The target is a pentapeptide repeat-containing protein.

Target sequence: MSDYKGKDLQQVDWYGKDLFQTDLSGADLRGATLAEADLSHACLVGADLRGADLSGADLYHADLTGANLREASLREAQLFHCKLDKADFTEACLIKANMNTSSARQSCFDKADFYETTMFSADLTEASMKGADFFHADLFHANLHKTDLTGSDLTDAYLSNADLSEAVLDAVDLSGATMPDGTICAAGSIGECIVKTADDMGFPPIKMPGF

Starting minibinder sequence: DEEKKEELKEAIKRVRKEDREFLEKYPERKEIYREDAKEMVEDLFKIYGVKDEELKKEMLEEAIEEFLDN

Computed backbone of the complex, before any changes:
């Protein structure tokens, strides 16, 4: 009897509620309080979660495909192995969230806050992450193939073994970031990684053809 | 190949660590989480390009060992 498909649930107070395996697809959950809720294995496909509070919620293995999470709080949420493809997280708070092994292909995280978020092996292929804040985020082995990171802050982010092929890095702050090959970018690395030593003639910090 | 094998072992170790927390919190869901762990490890095989079926079987059985009935 856990079928709320398409229901109007705006502003419900479901703090800590057991929603394990619940069908919430297409539900209107705008402004809902879902903090600390158990949403593991729940279906939230196409749900409207704009402005919802999902702080500390357990979304383990949940399906949020195509969900609208604009301005939602997912602070410290457990999104481990979640399906987030095509979801909209514009201006969402993901501070200290666990997104390890989640799929977020073609999602939008523009202006989202990823402070200390973990994204180990997350698939962010073709996602838009323009202007997002990745300060101290852990992107170890993340797939960022064709991801649009224009104007984002990757200061001190950990991208070891990440796939940045064809990613858009225009105006990205890479200061202090650890790049896929383990290189640590110098302060002032904007749009490109400036290595702290000038000994590397094969990749100089100046714009020289063929170097 | 040896470098990718070690990276995969580390990746599986991280997945197992994450799963342990959920199993401790919801031990009654052990069977569901065992299937989740299998799925995640199989996805890691695809990510790391492992195609050796015997190796996959061996690593998978090891990774889900803690979800068996003990």
């Amino acid at each position: 009897m856990s079928d709320y498909k398409g229901k109007d649930l705006q502003q419900v107070d479901w703090y800590g509620k057991d929603l394990f395996q619940t069908d919430l697809s297409g539900a209107d959950l705008r402004g809902a309080t879902l903090a600390e809720a158990d949403l593991s294995h729940a279906c939230l496909v196409g749900a409207d979660l704009r402005g919802a509070d999902l702080s500390g919620a357990d979304l383990y293995h949940a399906d949020l495909t195509g969900a609208n999470l604009r301005e939602a709080s997912l602070r410290e949420a457990q999104l481990f192995h979640c399906k987030l493809d095509k979801a909209d997280f514009t201006e969402a708070c993901l501070i200290k969230a666990n997104m390890n092994t989640s799929s977020a292909r073609q999602s939008c995280f523009d202006k989202a806050d990823f402070y200390e978020t973990t994204m180990f092996s997350a698939d962010l292929t073709e996602a838009s992450m323009k202007g997002a804040d990745f300060f101290h985020a852990d992107l170890f082995h993340a797939n960022l193939h064709k991801t649009d990171l224009t104007g984002s802050d990757l200061t001190d982010a950990y991208l070891s073994n990440a796939d940045l092929s064809e990613a858009v890095l225009d105006a990205v702050d890479l200061s202090g970031a650890t790049m896929p090959d383990g290189t640590i970018c110098a302060a002032g690395s904007i749009g490109e990684c400036i290595v702290k030593t000038a000994d590397d003639m094969g990749f100089p910090p100046i714009k020289m053809p063929g170097f | 190949d040896e470098e990718k094998k070690e990276e995969l072992k580390e990746a599986i170790k991280r997945v197992r660590k994450e799963d342990r927390e959920f199993l401790e919190k919801y031990p009654e869901r052990k069977e569901i989480y065992r299937e989740d762990a299998k799925e995640m490890v199989e996805d890691l095989f695809k990510i790391y390009g492992v195609k050796d079926e015997e190796l996959k079987k061996e690593m998978l059985e090891e990774a889900i060992e803690e979800f068996l009935d003990n």

Every structure here is predicted and every effect rests on a model's scoring of the interface, so nothing is measured.

Trial 1 makes the substitution D36N in the binder's second helix, and predicted affinity is lower. In the starting design, D36 rests against the target's Y60 and H61 and hydrogen-bonds to both, as well as to H41. With asparagine, the model cannot place the binder reliably. The two side chains are nearly the same size, which suggests that this histidine-rich patch prefers a negatively charged carboxylate to an amide.

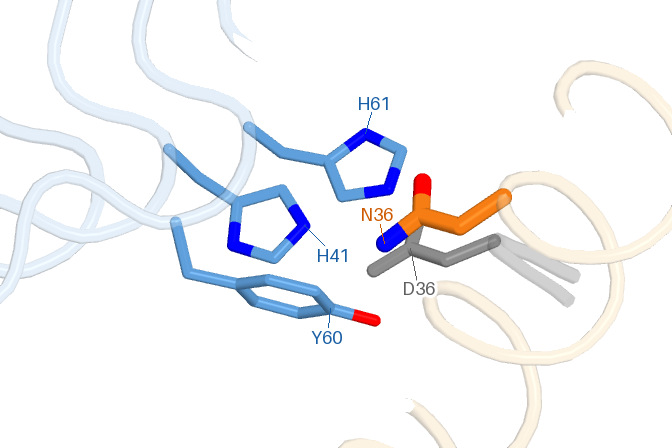
D36N beside target H41, Y60 and H61, with the old side chain in gray, the new one in orange and target residues in blue. These views use one predicted model apiece and draw its polar contacts as dashes; the description keeps to bonds found in a majority of the models.

Trial 2 combines I32Q/M40S/E65K and performs about as well in silico as the starting design, which remains the running best. On helix 2, Q32 trades contact with the target's F20 for a hydrogen bond to Q21, while the short S40 only grazes target F80 and H81, which methionine packed against. Position 65, on helix 3, makes no lasting contact either way. Elsewhere, binder D36 loses its bond to target Y60, but binder Y26 and D43 gain contacts, so opposing effects may cancel.

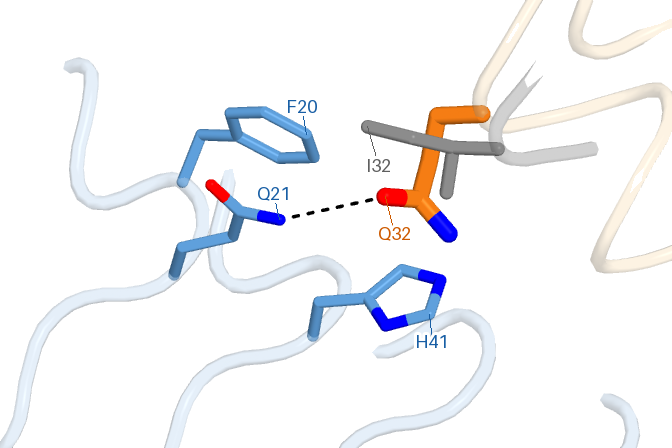
I32Q with the target's F20, Q21 and H41.

Trial 3, F22V/R29K/L44F, brings a large predicted loss. In the running best, F22 on helix 1 lies against target D58, Y60 and F80, and L44 on helix 2 only brushes target S121. The loop residue R29 touches target F20, forms a salt bridge with D38 and hydrogen-bonds to S40. The variant has no dependable binding mode, so the blame cannot be divided among its substitutions.

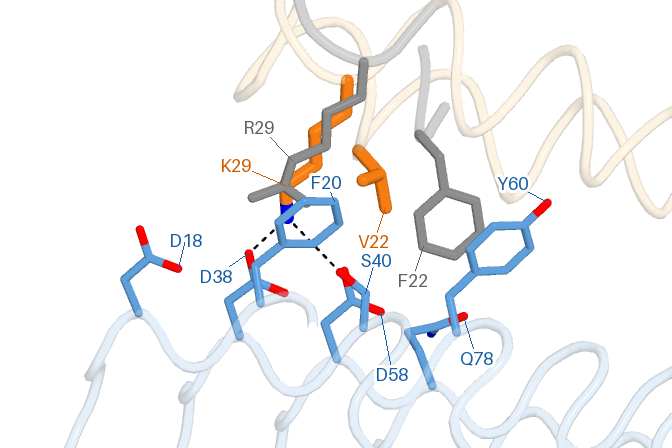
R29K and F22V among target residues including F20, D38, S40, D58 and Y60.

Trial 4 places A11D in helix 1, and the design underperforms in silico. Alanine sits against the ring of the target's F120, whereas aspartate leaves the binder's position uncertain. A likely reason is the cost of stripping water from a charged group next to a nonpolar ring.

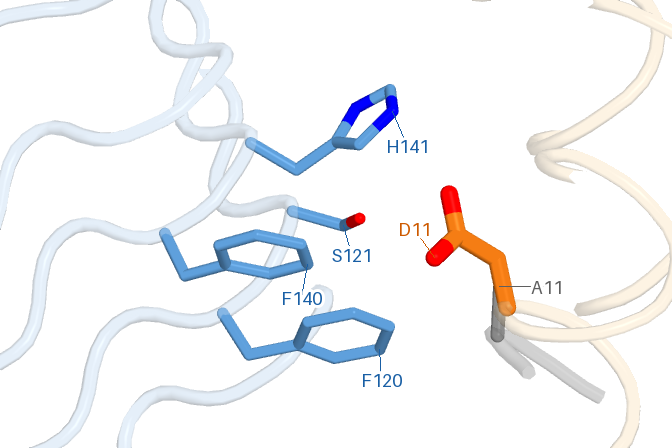
A11D near target F120, S121, F140 and H141.

Trial 5 tests I32T, and predicted affinity is essentially unchanged, so isoleucine stays. I32 touches both F20 and H41 of the target, while the smaller threonine keeps only H41. Contact with F20 from this position therefore appears dispensable.

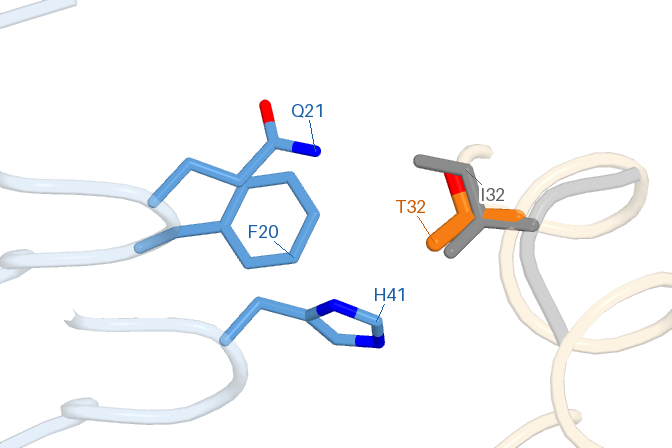
I32T alongside target F20, Q21 and H41.

Trial 6 introduces R14Q/E18N/D43N, and predicted affinity is much lower. On helix 1, R14 had covered target F120 and F140, while E18 had leaned on target F80 and hydrogen-bonded to N98 and N100. D43, on helix 2, had scarcely reached target H81. Shorter side chains at 14 and 18 may fall short of their partners, but no trustworthy complex emerges to show this.

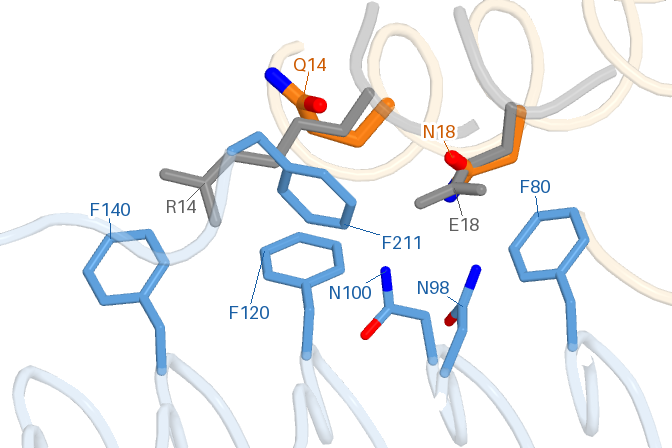
E18N and R14Q with target residues including F80, N98, N100, F120 and F140.

Trial 7 makes D19L in helix 1, for a large predicted gain. Aspartate offered a hydrogen bond to the target's Y60; leucine instead nestles against both Y60 and F80, although binder F22 loses touch with target D58. These aromatic rings seem to reward nonpolar cover more than a polar bond, which must compete with water. The D19L design becomes the running best.

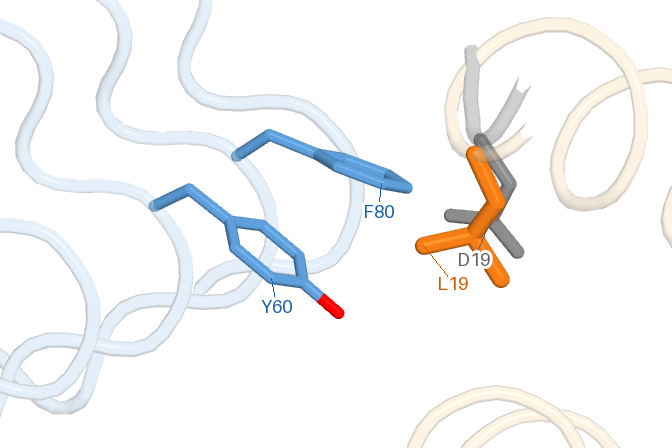
D19L next to the target's Y60 and F80.

Trial 8 applies L19R/I32Q/V50P to that design and underperforms it by a wide margin in silico. The substitutions put a charge where leucine met target Y60 and F80, make position 32 polar, and add proline to a binder loop position with no stable target contact. The model finds no convincing placement. Losing the leucine is a plausible cause, though this trial does not isolate it.

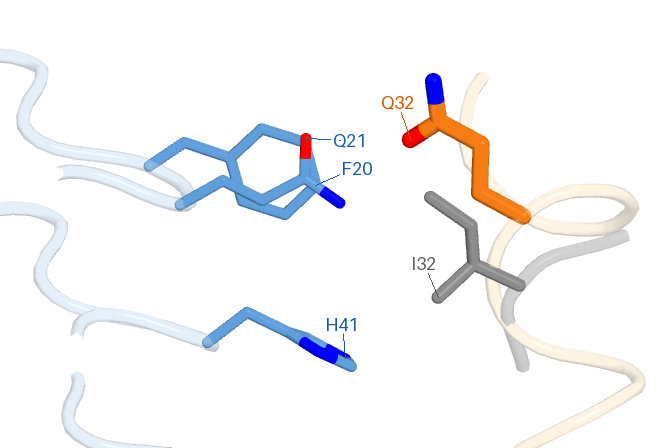
The I32Q substitution and target residues F20, Q21 and H41.

Trial 9 combines F22R/Y33F/I47S, and predicted affinity is higher. R22 still lies against target Y60 and adds a salt bridge to D58. On helix 2, F33 keeps the packing that tyrosine made with target Y60, and S47 hydrogen-bonds to target H141, which isoleucine hardly reached. Either new polar contact could contribute, but no single substitution can be credited. All three join D19L in the running best.

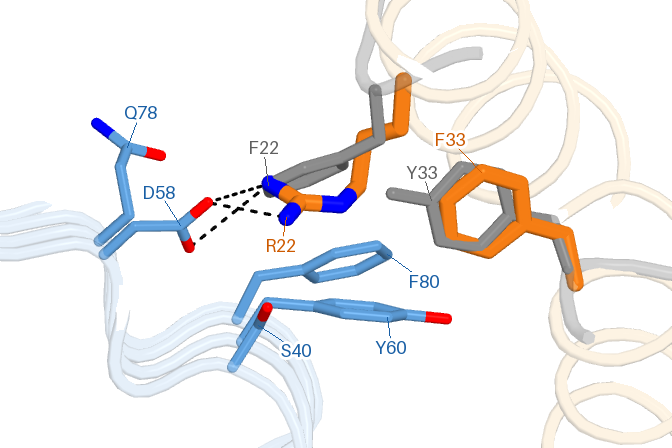
F22R and Y33F with target S40, D58, Y60, Q78 and F80.

Trial 10, L19R/I32Q/E65K, gives much lower predicted affinity. R19 touches and hydrogen-bonds to target Y60 but gives up F80. Q32 again exchanges target F20 for Q21, and K65 has no persistent partner. Binder D36 and E39 also lose their hydrogen bonds to target H61, as does binder S47 to target H141. Because I32Q and E65K were tolerated in trial 2, suspicion falls on L19R.

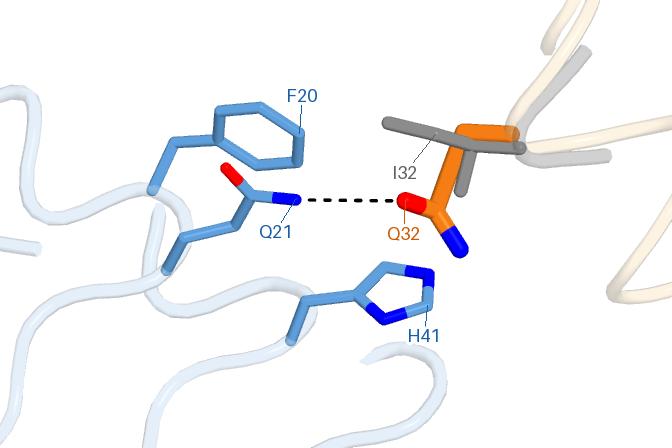
I32Q shown against target F20, Q21 and H41.

Trial 11 makes L19R alone, and the predicted loss is large. Arginine only skims the target's Y60, where leucine packed against both Y60 and F80. This substitution is thus sufficient for a steep drop. With leucine ahead of both aspartate and arginine, position 19 appears to need a hydrophobic side chain rather than a charge of either sign.

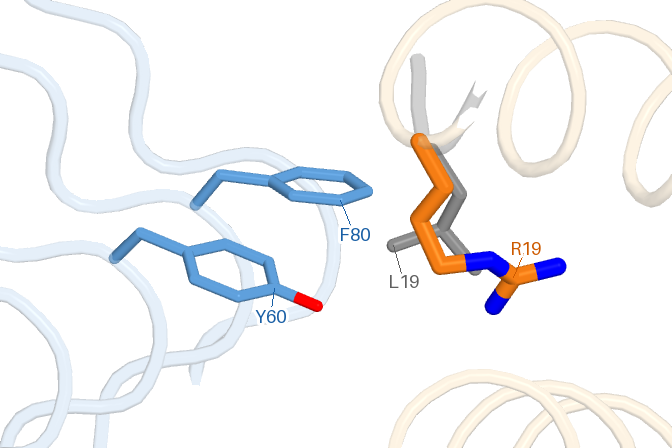
L19R beside target Y60 and F80.

Trial 12 puts R29F in the binder's loop, and the design falls far behind in silico. It can no longer be positioned with confidence. Phenylalanine could in principle pack against target F20, but it cannot reproduce arginine's salt bridge to D38 or hydrogen bond to S40, so those polar contacts probably help anchor the loop.

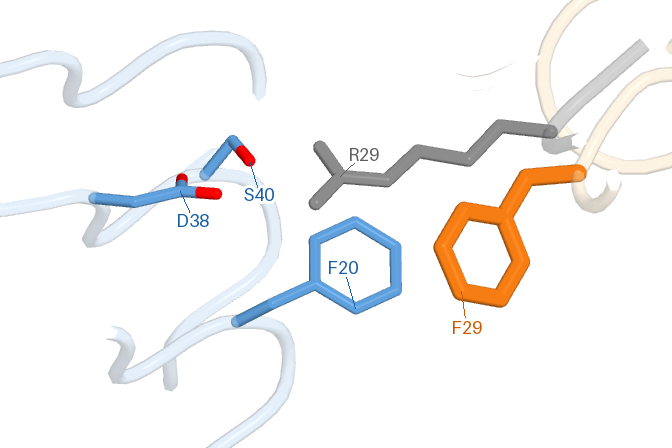
R29F with the target's F20, D38 and S40.

Trial 13 makes three conservative substitutions in helix 2, I32V/D36N/E39D, and predicted affinity is far lower. V32 keeps target H41 but loses F20, and the shorter D39 loses glutamate's hydrogen bond to target H61. N36 retains all of aspartate's contacts, though without the charge. Lost charge at 36 and lost reach at 39 may both matter, and the former would agree with trial 1.

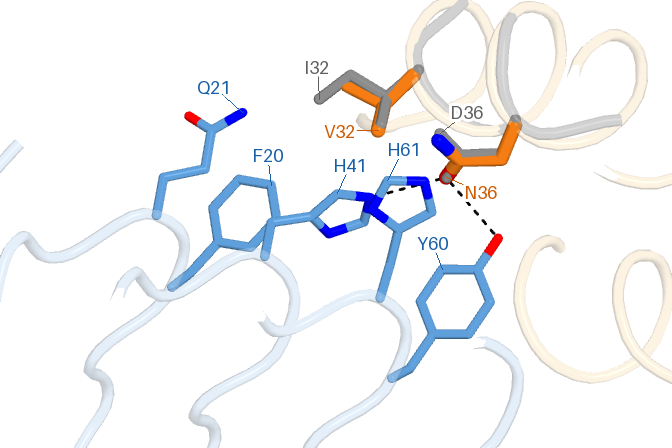
D36N and I32V near target F20, Q21, H41, Y60 and H61.

Trial 14 tests R14I, which comes out about level in silico and is not carried forward. Isoleucine keeps arginine's contact with target F120 and adds F80, while binder Y48 gains a hydrogen bond to target S121. In exchange, binder E18 loses its bonds to target N98 and N100, and binder L19 loses target F80. The gains and losses may offset one another.

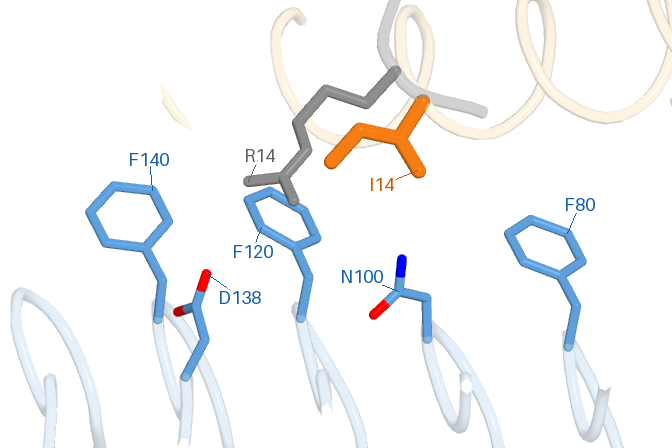
R14I among target F80, N100, F120, D138 and F140.

Trial 15 introduces A11W/R14K/D43S and yields a predicted loss. W11 extends from target F120 to F140, and binder E7 picks up target F140 and N161. However, K14 loses arginine's hold on F120, and S43, like aspartate, only grazes target H81. Binder E18 and L19 also lose their links to target N100 and F80, respectively. Those links vanished without a net penalty in trial 14, so the contacts do not single out a cause.

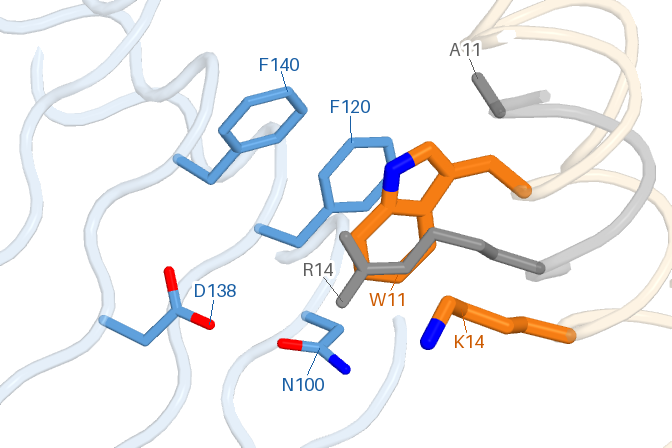
A11W and R14K with target N100, F120, D138 and F140.

Trial 16 makes I32E, and the design strongly underperforms in silico. Glutamate loses target F20 but stays against H41 and hydrogen-bonds to it, while binder R14 gains target F140. These contacts do not explain the drop, since threonine and glutamine also gave up F20 in designs that held level. The negative charge is the likelier problem, perhaps through repulsion from target D38 or binder D36.

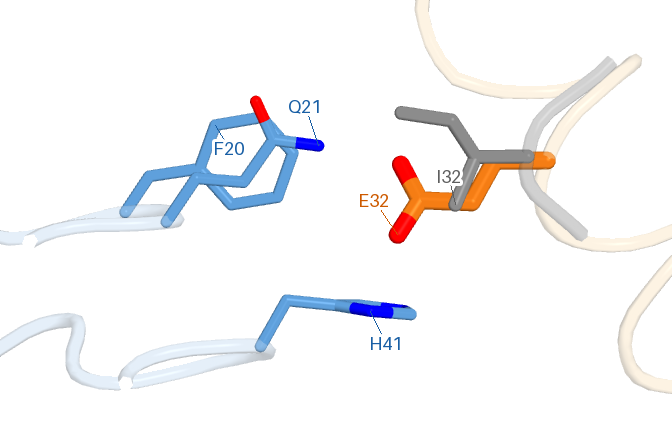
I32E next to target F20, Q21 and H41.

Trial 17 places M40W in helix 2, and predicted affinity is lower. Tryptophan touches target Y60, F80 and H81, as methionine does, and adds a hydrogen bond to H81. Yet binder E18, L19 and S47 lose their respective links to target N100, F80 and H141. The bulky ring may disturb the fit of the surrounding interface by more than its new bond repays.

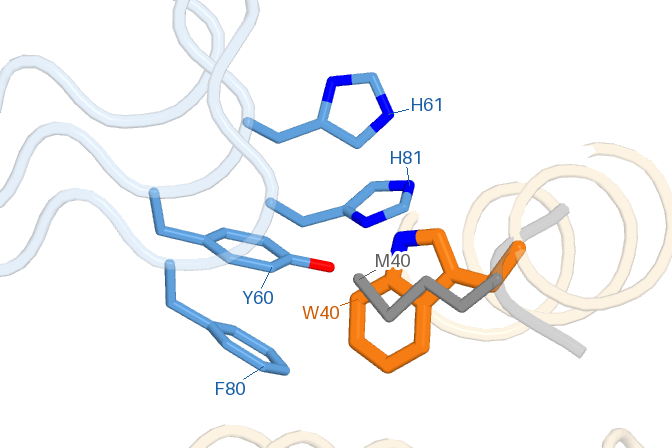
M40W with target Y60, H61, F80 and H81.

The best design overall is that of trial 9, which carries D19L/F22R/Y33F/I47S. Its predicted affinity is much higher than the starting design's, and its interface is modelled with confidence.

Final sequence: DEEKKEELKEAIKRVRKELRERLEKYPERKEIFREDAKEMVEDLFKSYGVKDEELKKEMLEEAIEEFLDN

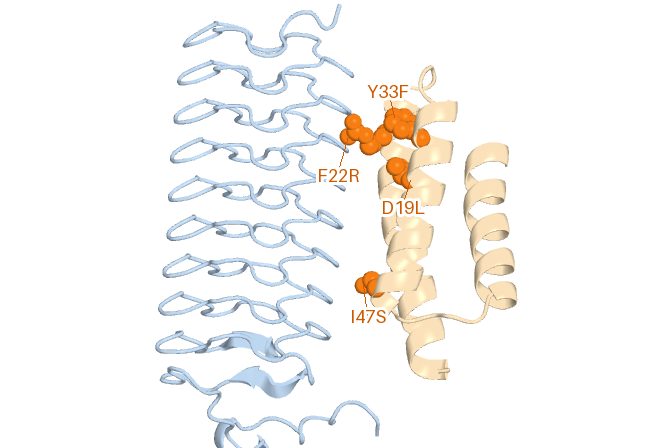
The whole final complex, with the target in pale blue, the binder in pale orange and side chains that differ from the start as orange spheres.

Against this target, the predictions favor nonpolar cover for the aromatic patch at Y60 and F80, surrounded by matched polar contacts. The clearest preference is for a hydrophobic residue, leucine, at binder position 19, with F33 and M40 packing nearby. Around this core, they favor arginine at binder position 29, facing target D38 and S40, and aspartate at 36, facing target H41, Y60 and H61. Binder R22 pairs with target D58 and binder S47 with target H141, although their benefit is seen only together with F33. Binder E18 and E39 supply further hydrogen bonds, and binder A11 and R14 cover target F120, with isoleucine serving about equally well at 14.

The predictions disfavor a charge of either sign at binder position 19, a negative charge at 11 or 32, an amide at 36, phenylalanine at 29 and the bulk of tryptophan at 40. Neutral polar side chains are tolerated at 32. Additional contacts are not enough in themselves: the favored design suits the chemistry of each target patch while keeping the packing on Y60 and F80 intact.